# Side-chain swaps in a minibinder against YdaF

The target is the bacterial ribosomal N-acetyltransferase YdaF.

Target sequence: MLTGPVLRTDRLVLRPLAPADAGPIAGYRSLPDVARYQSWEAFSPADAARLVAAQLGVVPDTPGTWLQLAITTDGGVVGDCGLHFLDDRQAELGVTLDPAHQGRGYAAEALRAVLDYLFGALGKHRVVATTDARNRPAAALFERLGFRREAHFVRNVWFKGGWGDEFLFARLAEEWARDRAR

Starting binder sequence: DNFRRSYRSDNGFYTLRPVGNQGYYLLEIEFRDEDDYEYLDRRIRDYVRDEGFDANYFSDDGERPILIFFRDRDDAEEVLDRFEDDILDALER

Structure prediction before any mutation:
Amino acid sequence: MLTGPVLRTDRLVLRPLAPADAGPIAGYRSLPDVARYQSWEAFSPADAARLVAAQLGVVPDTPGTWLQLAITTDGGVVGDCGLHFLDDRQAELGVTLDPAHQGRGYAAEALRAVLDYLFGALGKHRVVATTDARNRPAAALFERLGFRREAHFVRNVWFKGGWGDEFLFARLAEEWARDRAR
Amino acid sequence: DNFRRSYRSDNGFYTLRPVGNQGYYLLEIEFRDEDDYEYLDRRIRDYVRDEGFDANYFSDDGERPILIFFRDRDDAEEVLDRFEDDILDALER
Repeated sequence: MLTGPVLRTDRLVLRPLAPADAGPIAGYRSLPDVARYQSWEAFSPADAARLVAAQLGVVPDTPGTWLQLAITTDGGVVGDCGLHFLDDRQAELGVTLDPAHQGRGYAAEALRAVLDYLFGALGKHRVVATTDARNRPAAALFERLGFRREAHFVRNVWFKGGWGDEFLFARLAEEWARDRAR
Repeated sequence: DNFRRSYRSDNGFYTLRPVGNQGYYLLEIEFRDEDDYEYLDRRIRDYVRDEGFDANYFSDDGERPILIFFRDRDDAEEVLDRFEDDILDALER
């Protein structure tokens, strides 16, 4: 009965959100270090429940829509991943991990599965990610996954009381296919 | 499923409806008055917990609506029926 994907890796299962995920998601999203470079200031249990409610039954790959996946281990939810379907051929992605589970390669492992889904199962041409230029861990993650930094936007976003810079990262299906052939 | 129960006033609202395609029902309740919110949130939360409903309950100290996911329509209606008069009293002040 699930409409979204279930993506499995050696250590992780990525799946559509369920109501039980709201508590854990609110827990880590509300931490200052997590919220620093994100669109939210606070992320309450009710905010997480509204996200879950909006995500129940979402059909993937509709232009202009989002699909949010929980990133899980046997021990529970360790993060979440958002997929933004820009058009028939392009998607944008982002990832948030609970700080307690960072440093274990989970974000890269999760995003490899997501890229296999976007490029392989959905046939996307191009996947992008936008990060705050000060978010060095996010930039390093995308570089490690082979994303090319295509832009540095100077003071393009009013963000939490000031103008900030952004990086745009991109990856093409043909580039991903070459990596998988190795 | 066309199922829906709702009421809205200047003092807040409730809605009960199906959500998603996996058999969830969402009861959403908002109060303008923070004292009404705190009182009814506590009473409804205690009832849902004590009666053992298969539900996920979320609220934020009056800042956001109370949100309750149920796996069973009858359970959702039972909770709403139990508190509807109290909720409407607050919404119709």

All structures and outcomes here were predicted by a computational model, and none was tested in the laboratory.

1. The binder swap F58Y was predicted to bind far better than the starting design. On strand 4, F58 had rested against the target's A22, P45 and A49. Tyrosine kept those contacts and added a hydrogen bond to the backbone of target P19, while binder Q22 came to lie against target M1 and L2. The likely benefit was a hydroxyl that could reach a backbone partner without giving up the ring's packing. This candidate became the incumbent, the design on which further swaps were built and against which they were judged.

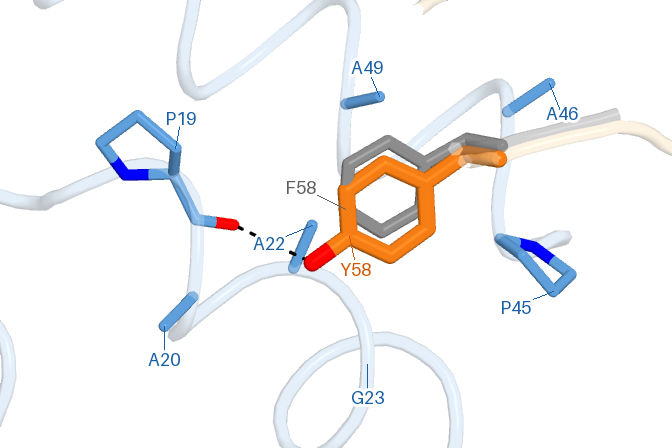
F58Y near target P19, A22, P45 and A49, with the old side chain in gray, the new one in orange and target residues in blue. These views use one predicted model apiece and draw its polar contacts as dashes; the text follows the consensus of the predictions, so the two can differ.

2. L67W was predicted to destabilize the complex severely. The binder's L67, on strand 5, had packed against target A46 and A49, and with tryptophan the model could no longer place the binder reliably. Alanines let a helix come very close to its partner, so there was probably no room for an indole ring. The incumbent kept its leucine.

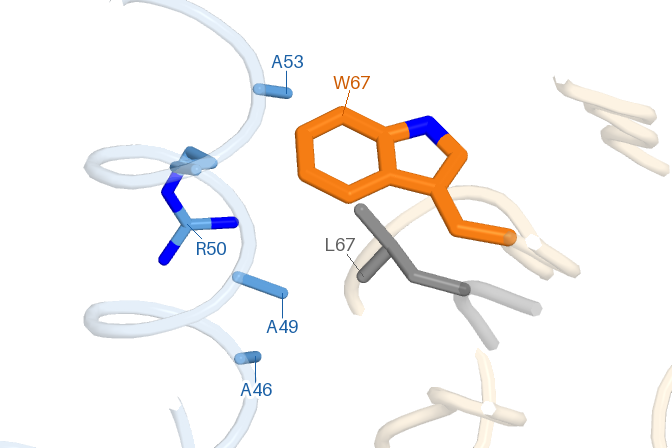
L67W beside target A46, A49, R50 and A53.

3. L26Q made the binder far less likely to bind, by the model. L26, on strand 3, had only grazed target A53, yet glutamine left the binding arrangement uncertain. So light a contact does not explain so large a loss. Leucine may have supported neighbouring binder side chains in a way that a polar amide could not, and it was retained.

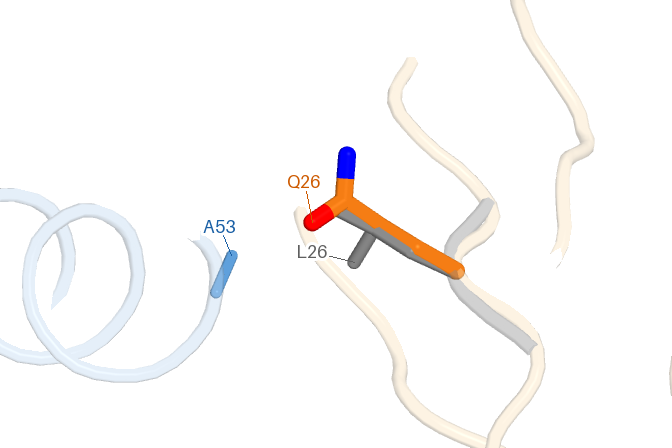
L26Q, overlaid on the incumbent's pose, with target A53.

4. With G20H, predicted binding was much worse. The binder's loop glycine had brushed target L56 and G57, whereas the histidine candidate had no dependable docked position. Glycine allows close approaches and backbone angles that other residues find difficult, and either could have mattered here. The swap was dropped.

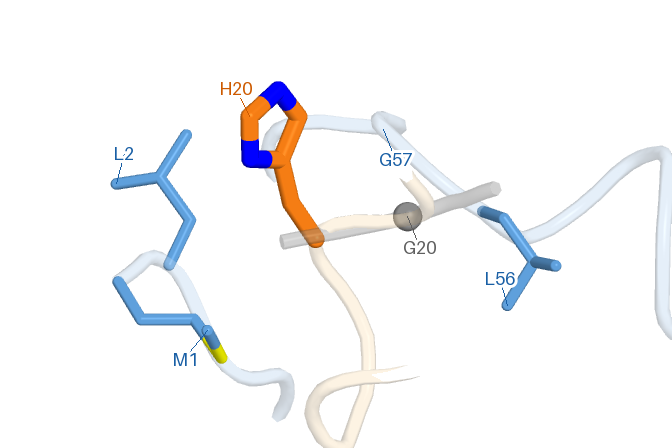
G20H near target M1, L2, L56 and G57.

5. P65M was predicted to stabilize the complex. Proline, on strand 5, had made faint contact with target A46 and R50, and methionine only skimmed R50. The larger changes were nearby: binder E63 gained a salt bridge to target R50, though it also approached the similarly charged target D47. Binder R64 lost its packing on target A46 and its salt bridge to D47, and binder Y58 lost target P45. Removing proline's backbone constraint may have let this segment settle differently. The candidate became the incumbent.

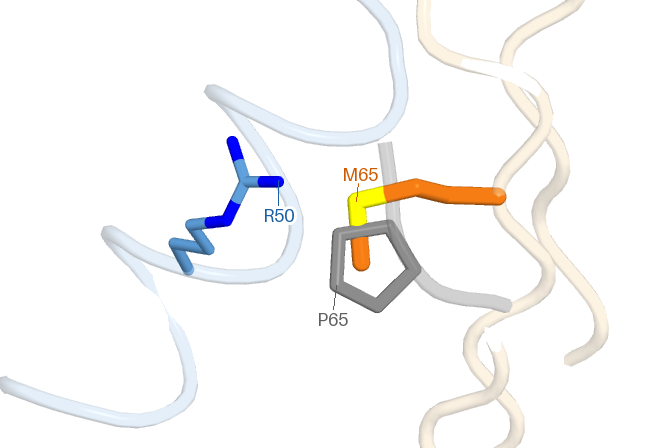
P65M and target R50.

6. D60F was predicted to bind far worse. The aspartate on strand 4 had hydrogen-bonded to target S44 and packed against A46, and without it the model found no convincing complex. S44 sits just before a target helix begins, and the first turn of a helix generally welcomes a small, negatively charged hydrogen-bond acceptor. Phenylalanine offered bulk and no such group, which plausibly explains the loss. D60 stayed.

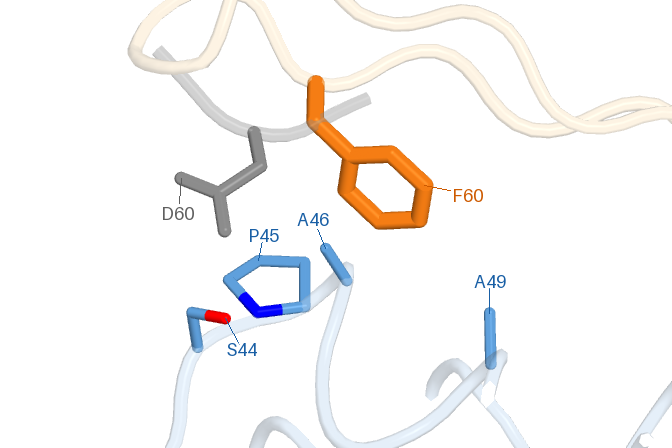
D60F beside target S44, P45, A46 and A49.

7. N21S/N56E/Y58H left predicted binding about the same. In the binder's loop, S21 hydrogen-bonded to the backbone of target G57, where asparagine had made only glancing contacts. On strand 4, E56 kept the contact with target P19 and added A20. H58, like tyrosine, bonded to the P19 backbone and packed against target A22, but binder V19 lost target L56. Histidine thus seemed able to play tyrosine's part, although gains and losses among the swaps may have cancelled. None was carried forward.

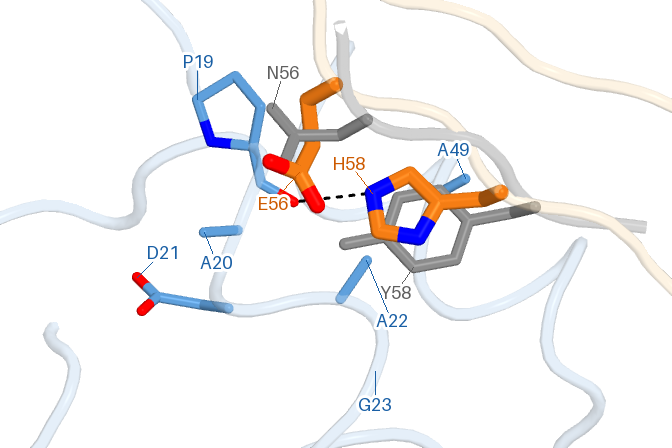
Y58H and N56E with target P19 through G23 and A49.

8. L26V was predicted to destabilize the complex greatly. Valine lost leucine's light touch on target A53, and binder L67 no longer packed against target A46. Since valine is also hydrophobic, greasiness alone was apparently not enough at this position. Together with L26Q, this suggested that leucine's length and shape helped hold the binding face in place. The incumbent was unchanged.

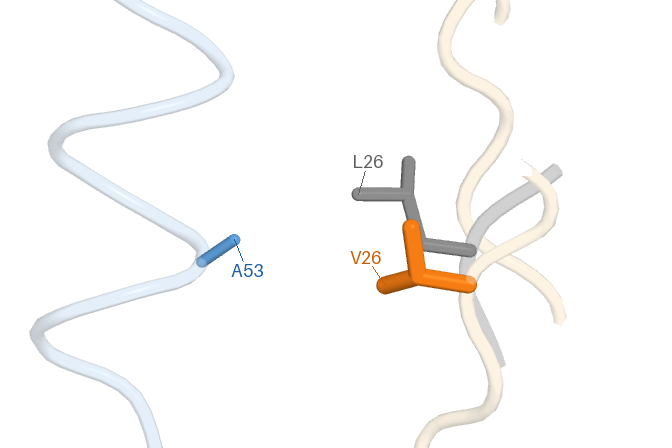
L26V opposite target A53.

9. Y58R made binding far less likely, by the model. Tyrosine had supplied a hydrogen bond to the target's P19 backbone and packing against A22, while arginine gave no trustworthy placement. Arginine can donate hydrogen bonds too, but its long, flexible, charged side chain was probably a poor substitute for a ring on this patch of small residues. Y58 was kept.

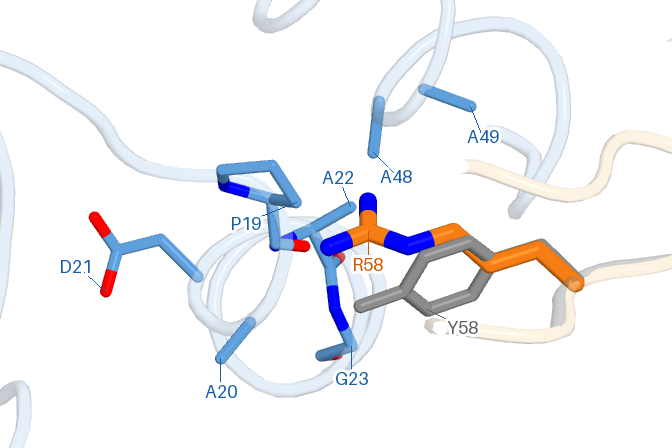
Y58R, superimposed on the incumbent's pose, with target P19 through G23, A48 and A49.

10. M65F was predicted to bind worse. Phenylalanine packed against target R50, which methionine had scarcely reached, so more contact did not mean a better design. One possible reason is that the rigid ring crowded an arginine that had been pairing with the binder's acidic residues. Methionine remained in the incumbent.

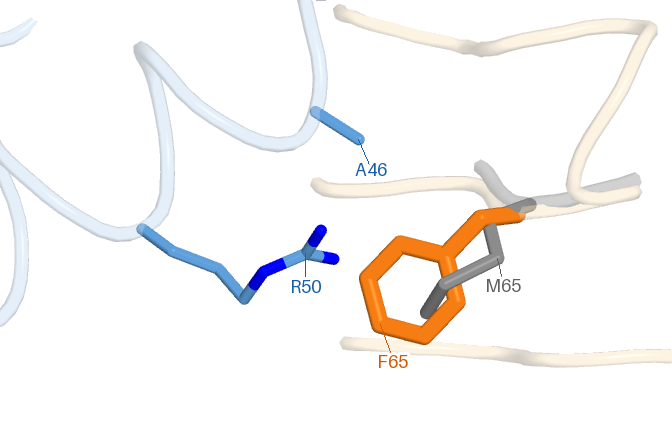
M65F next to target A46 and R50.

11. For G20Y/L26M/F69Y, the model predicted much worse binding. F69, on strand 5, had covered a broad nonpolar patch formed by target P19, A49, V52, A53 and L56, while binder G20 and L26 had lightly touched L56 and A53, respectively. The candidate could not be docked with confidence. A hydroxyl on that patch might be costly, but positions 20 and 26 had each been sensitive on their own, so no single swap could be blamed. All were discarded.

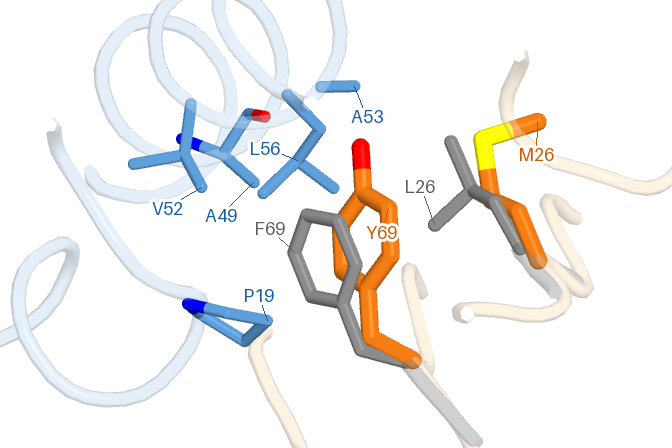
F69Y and L26M, overlaid on the incumbent's pose, with target P19, A49, V52, A53 and L56.

12. E28R/Y58L/E63D was predicted to destabilize the complex sharply. Binder E28, on strand 3, and E63, in a loop, had both formed salt bridges with target R50. R28 made no lasting target contact, and the shorter D63 merely grazed target S44 and A46. L58 packed against target A22 and P45 but lacked the hydrogen bond to P19. Elsewhere, binder N21 gained hydrogen bonds to the backbone of target L56 and G57, binder Q22 met G57, and binder V19 lost L56. The missing salt bridges and P19 bond probably outweighed the gains, though their shares could not be separated. The incumbent stood.

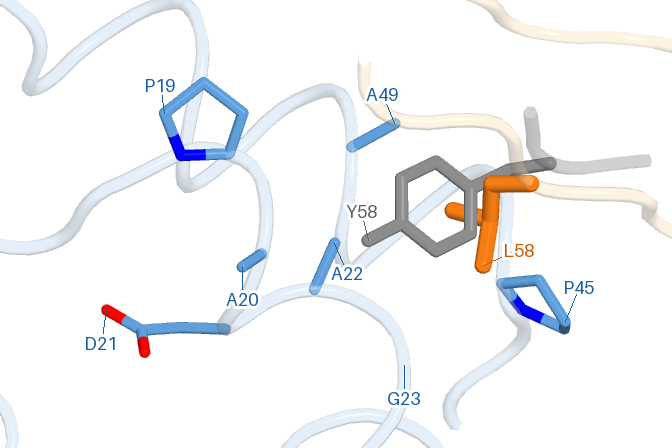
Y58L among target P19 through G23, P45 and A49.

13. E63N made no appreciable difference to predicted binding. Asparagine gave up the salt bridge with target R50 and only brushed S44, but it also removed the repulsion from target D47. Binder Y58 gained a hydrogen bond to the backbone of target A20. Attraction and repulsion at position 63 may have roughly balanced, which hinted that the previous candidate had suffered mainly from its other swaps. E63 was retained.

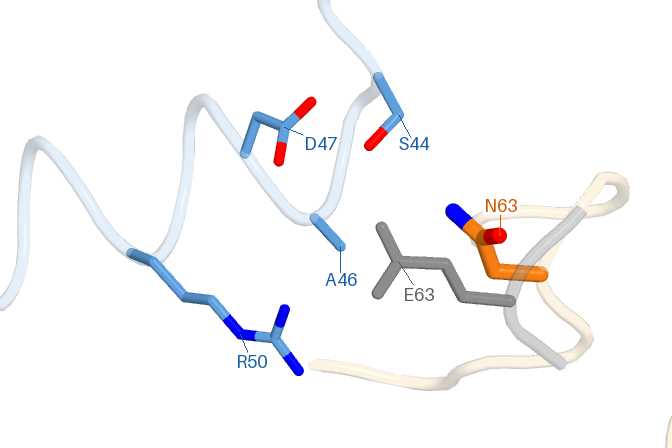
E63N with target S44, A46, D47 and R50.

14. D60I left the binder much less likely to bind, by the model. Aspartate's hydrogen bond to target S44 and its packing against A46 gave way to an uncertain complex. Isoleucine is smaller than phenylalanine yet also fared badly, pointing to the loss of the polar group as the shared problem. The swap was rejected.

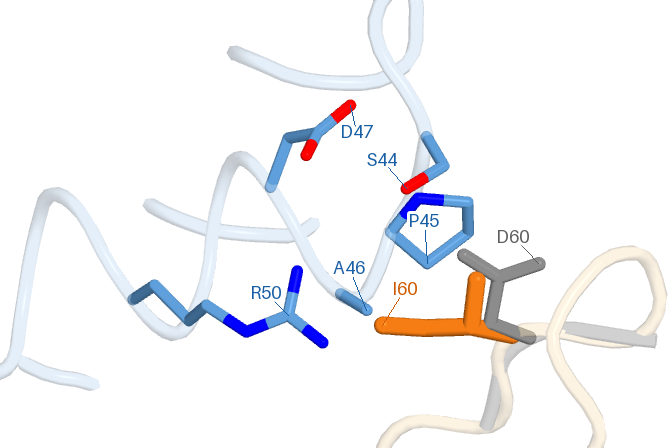
D60I, placed on the incumbent's pose, with target S44 through D47 and R50.

15. E38D/S59G/M65A was predicted to bind better. Position 38, in the binder's first helix, had no stable target contact before or after, and position 59, on strand 4, only skimmed target P45 in both forms. A65 lightly touched target A46 as well as R50. The clearest change was a new salt bridge from binder E30 to target R50. A smaller residue at 65 might have made room for that pairing, consistent with the result for phenylalanine, but no candidate isolated this swap. All three entered the new incumbent.

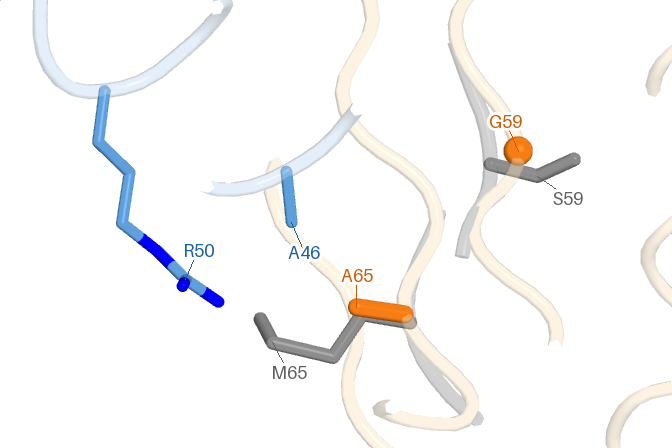
M65A and S59G with target A46 and R50.

16. With E30Q, the predicted stability of the complex was essentially unchanged. On strand 3, glutamine kept only a faint contact with target R50 in place of the salt bridge, and binder E63 lost a hydrogen bond to target S44. The E30 bridge therefore looked dispensable, perhaps because binder E28 and E63 still paired with R50, and it was unlikely to explain the preceding gain alone. The incumbent kept E30.

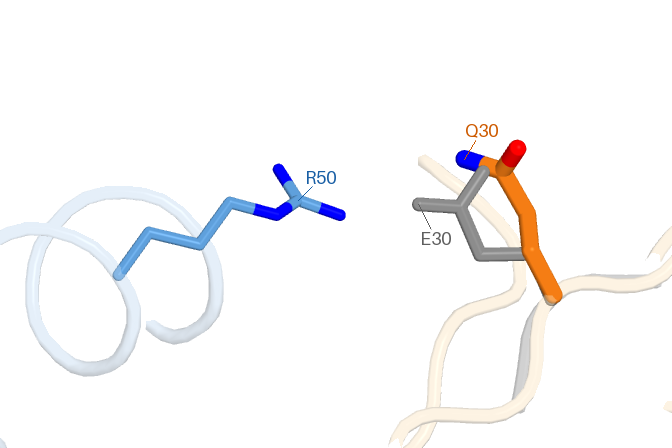
E30Q facing target R50.

The best design overall was candidate 15, which carried E38D/F58Y/S59G/P65A relative to the start. It was predicted to bind far better than the starting design, with a confidently modelled interface.

Final binder sequence: DNFRRSYRSDNGFYTLRPVGNQGYYLLEIEFRDEDDYDYLDRRIRDYVRDEGFDANYYGDDGERAILIFFRDRDDAEEVLDRFEDDILDALER

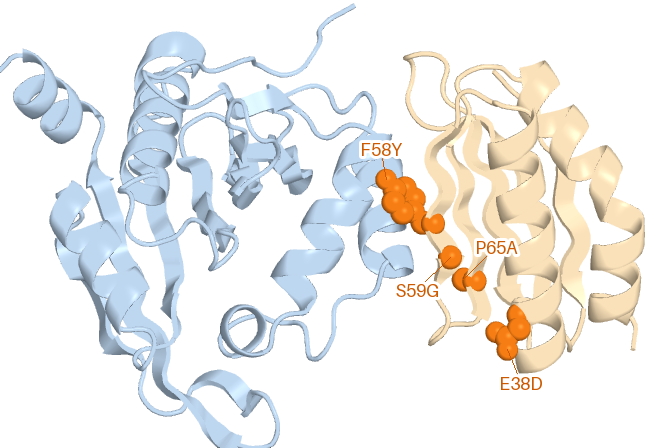
The whole final complex, with the target in pale blue, the binder in pale orange and the side chains that differ from the start as orange spheres.

Against this face of YdaF, the predictions favored closely fitted nonpolar packing with a few well-placed polar groups. Binder F69 and L67 covered the alanine-rich target helix from A46 to A53, while binder V19, Y24 and N56 added packing around target P19 and L56. Binder position 58 did best with a ring able to hydrogen-bond to the target's P19 backbone, meaning tyrosine or possibly histidine. Position 60 favored aspartate at target S44 and the start of that helix. Acidic binder residues at 28, 30 and 63 surrounded target R50, although the charge at either 30 or 63 could be removed with little predicted effect.

The predictions also favored keeping the binder's G20 and L26, despite their slight contacts, and having alanine or methionine at 65 over proline or phenylalanine. They argued against tryptophan at 67, hydrophobic residues at 60 and arginine at 58.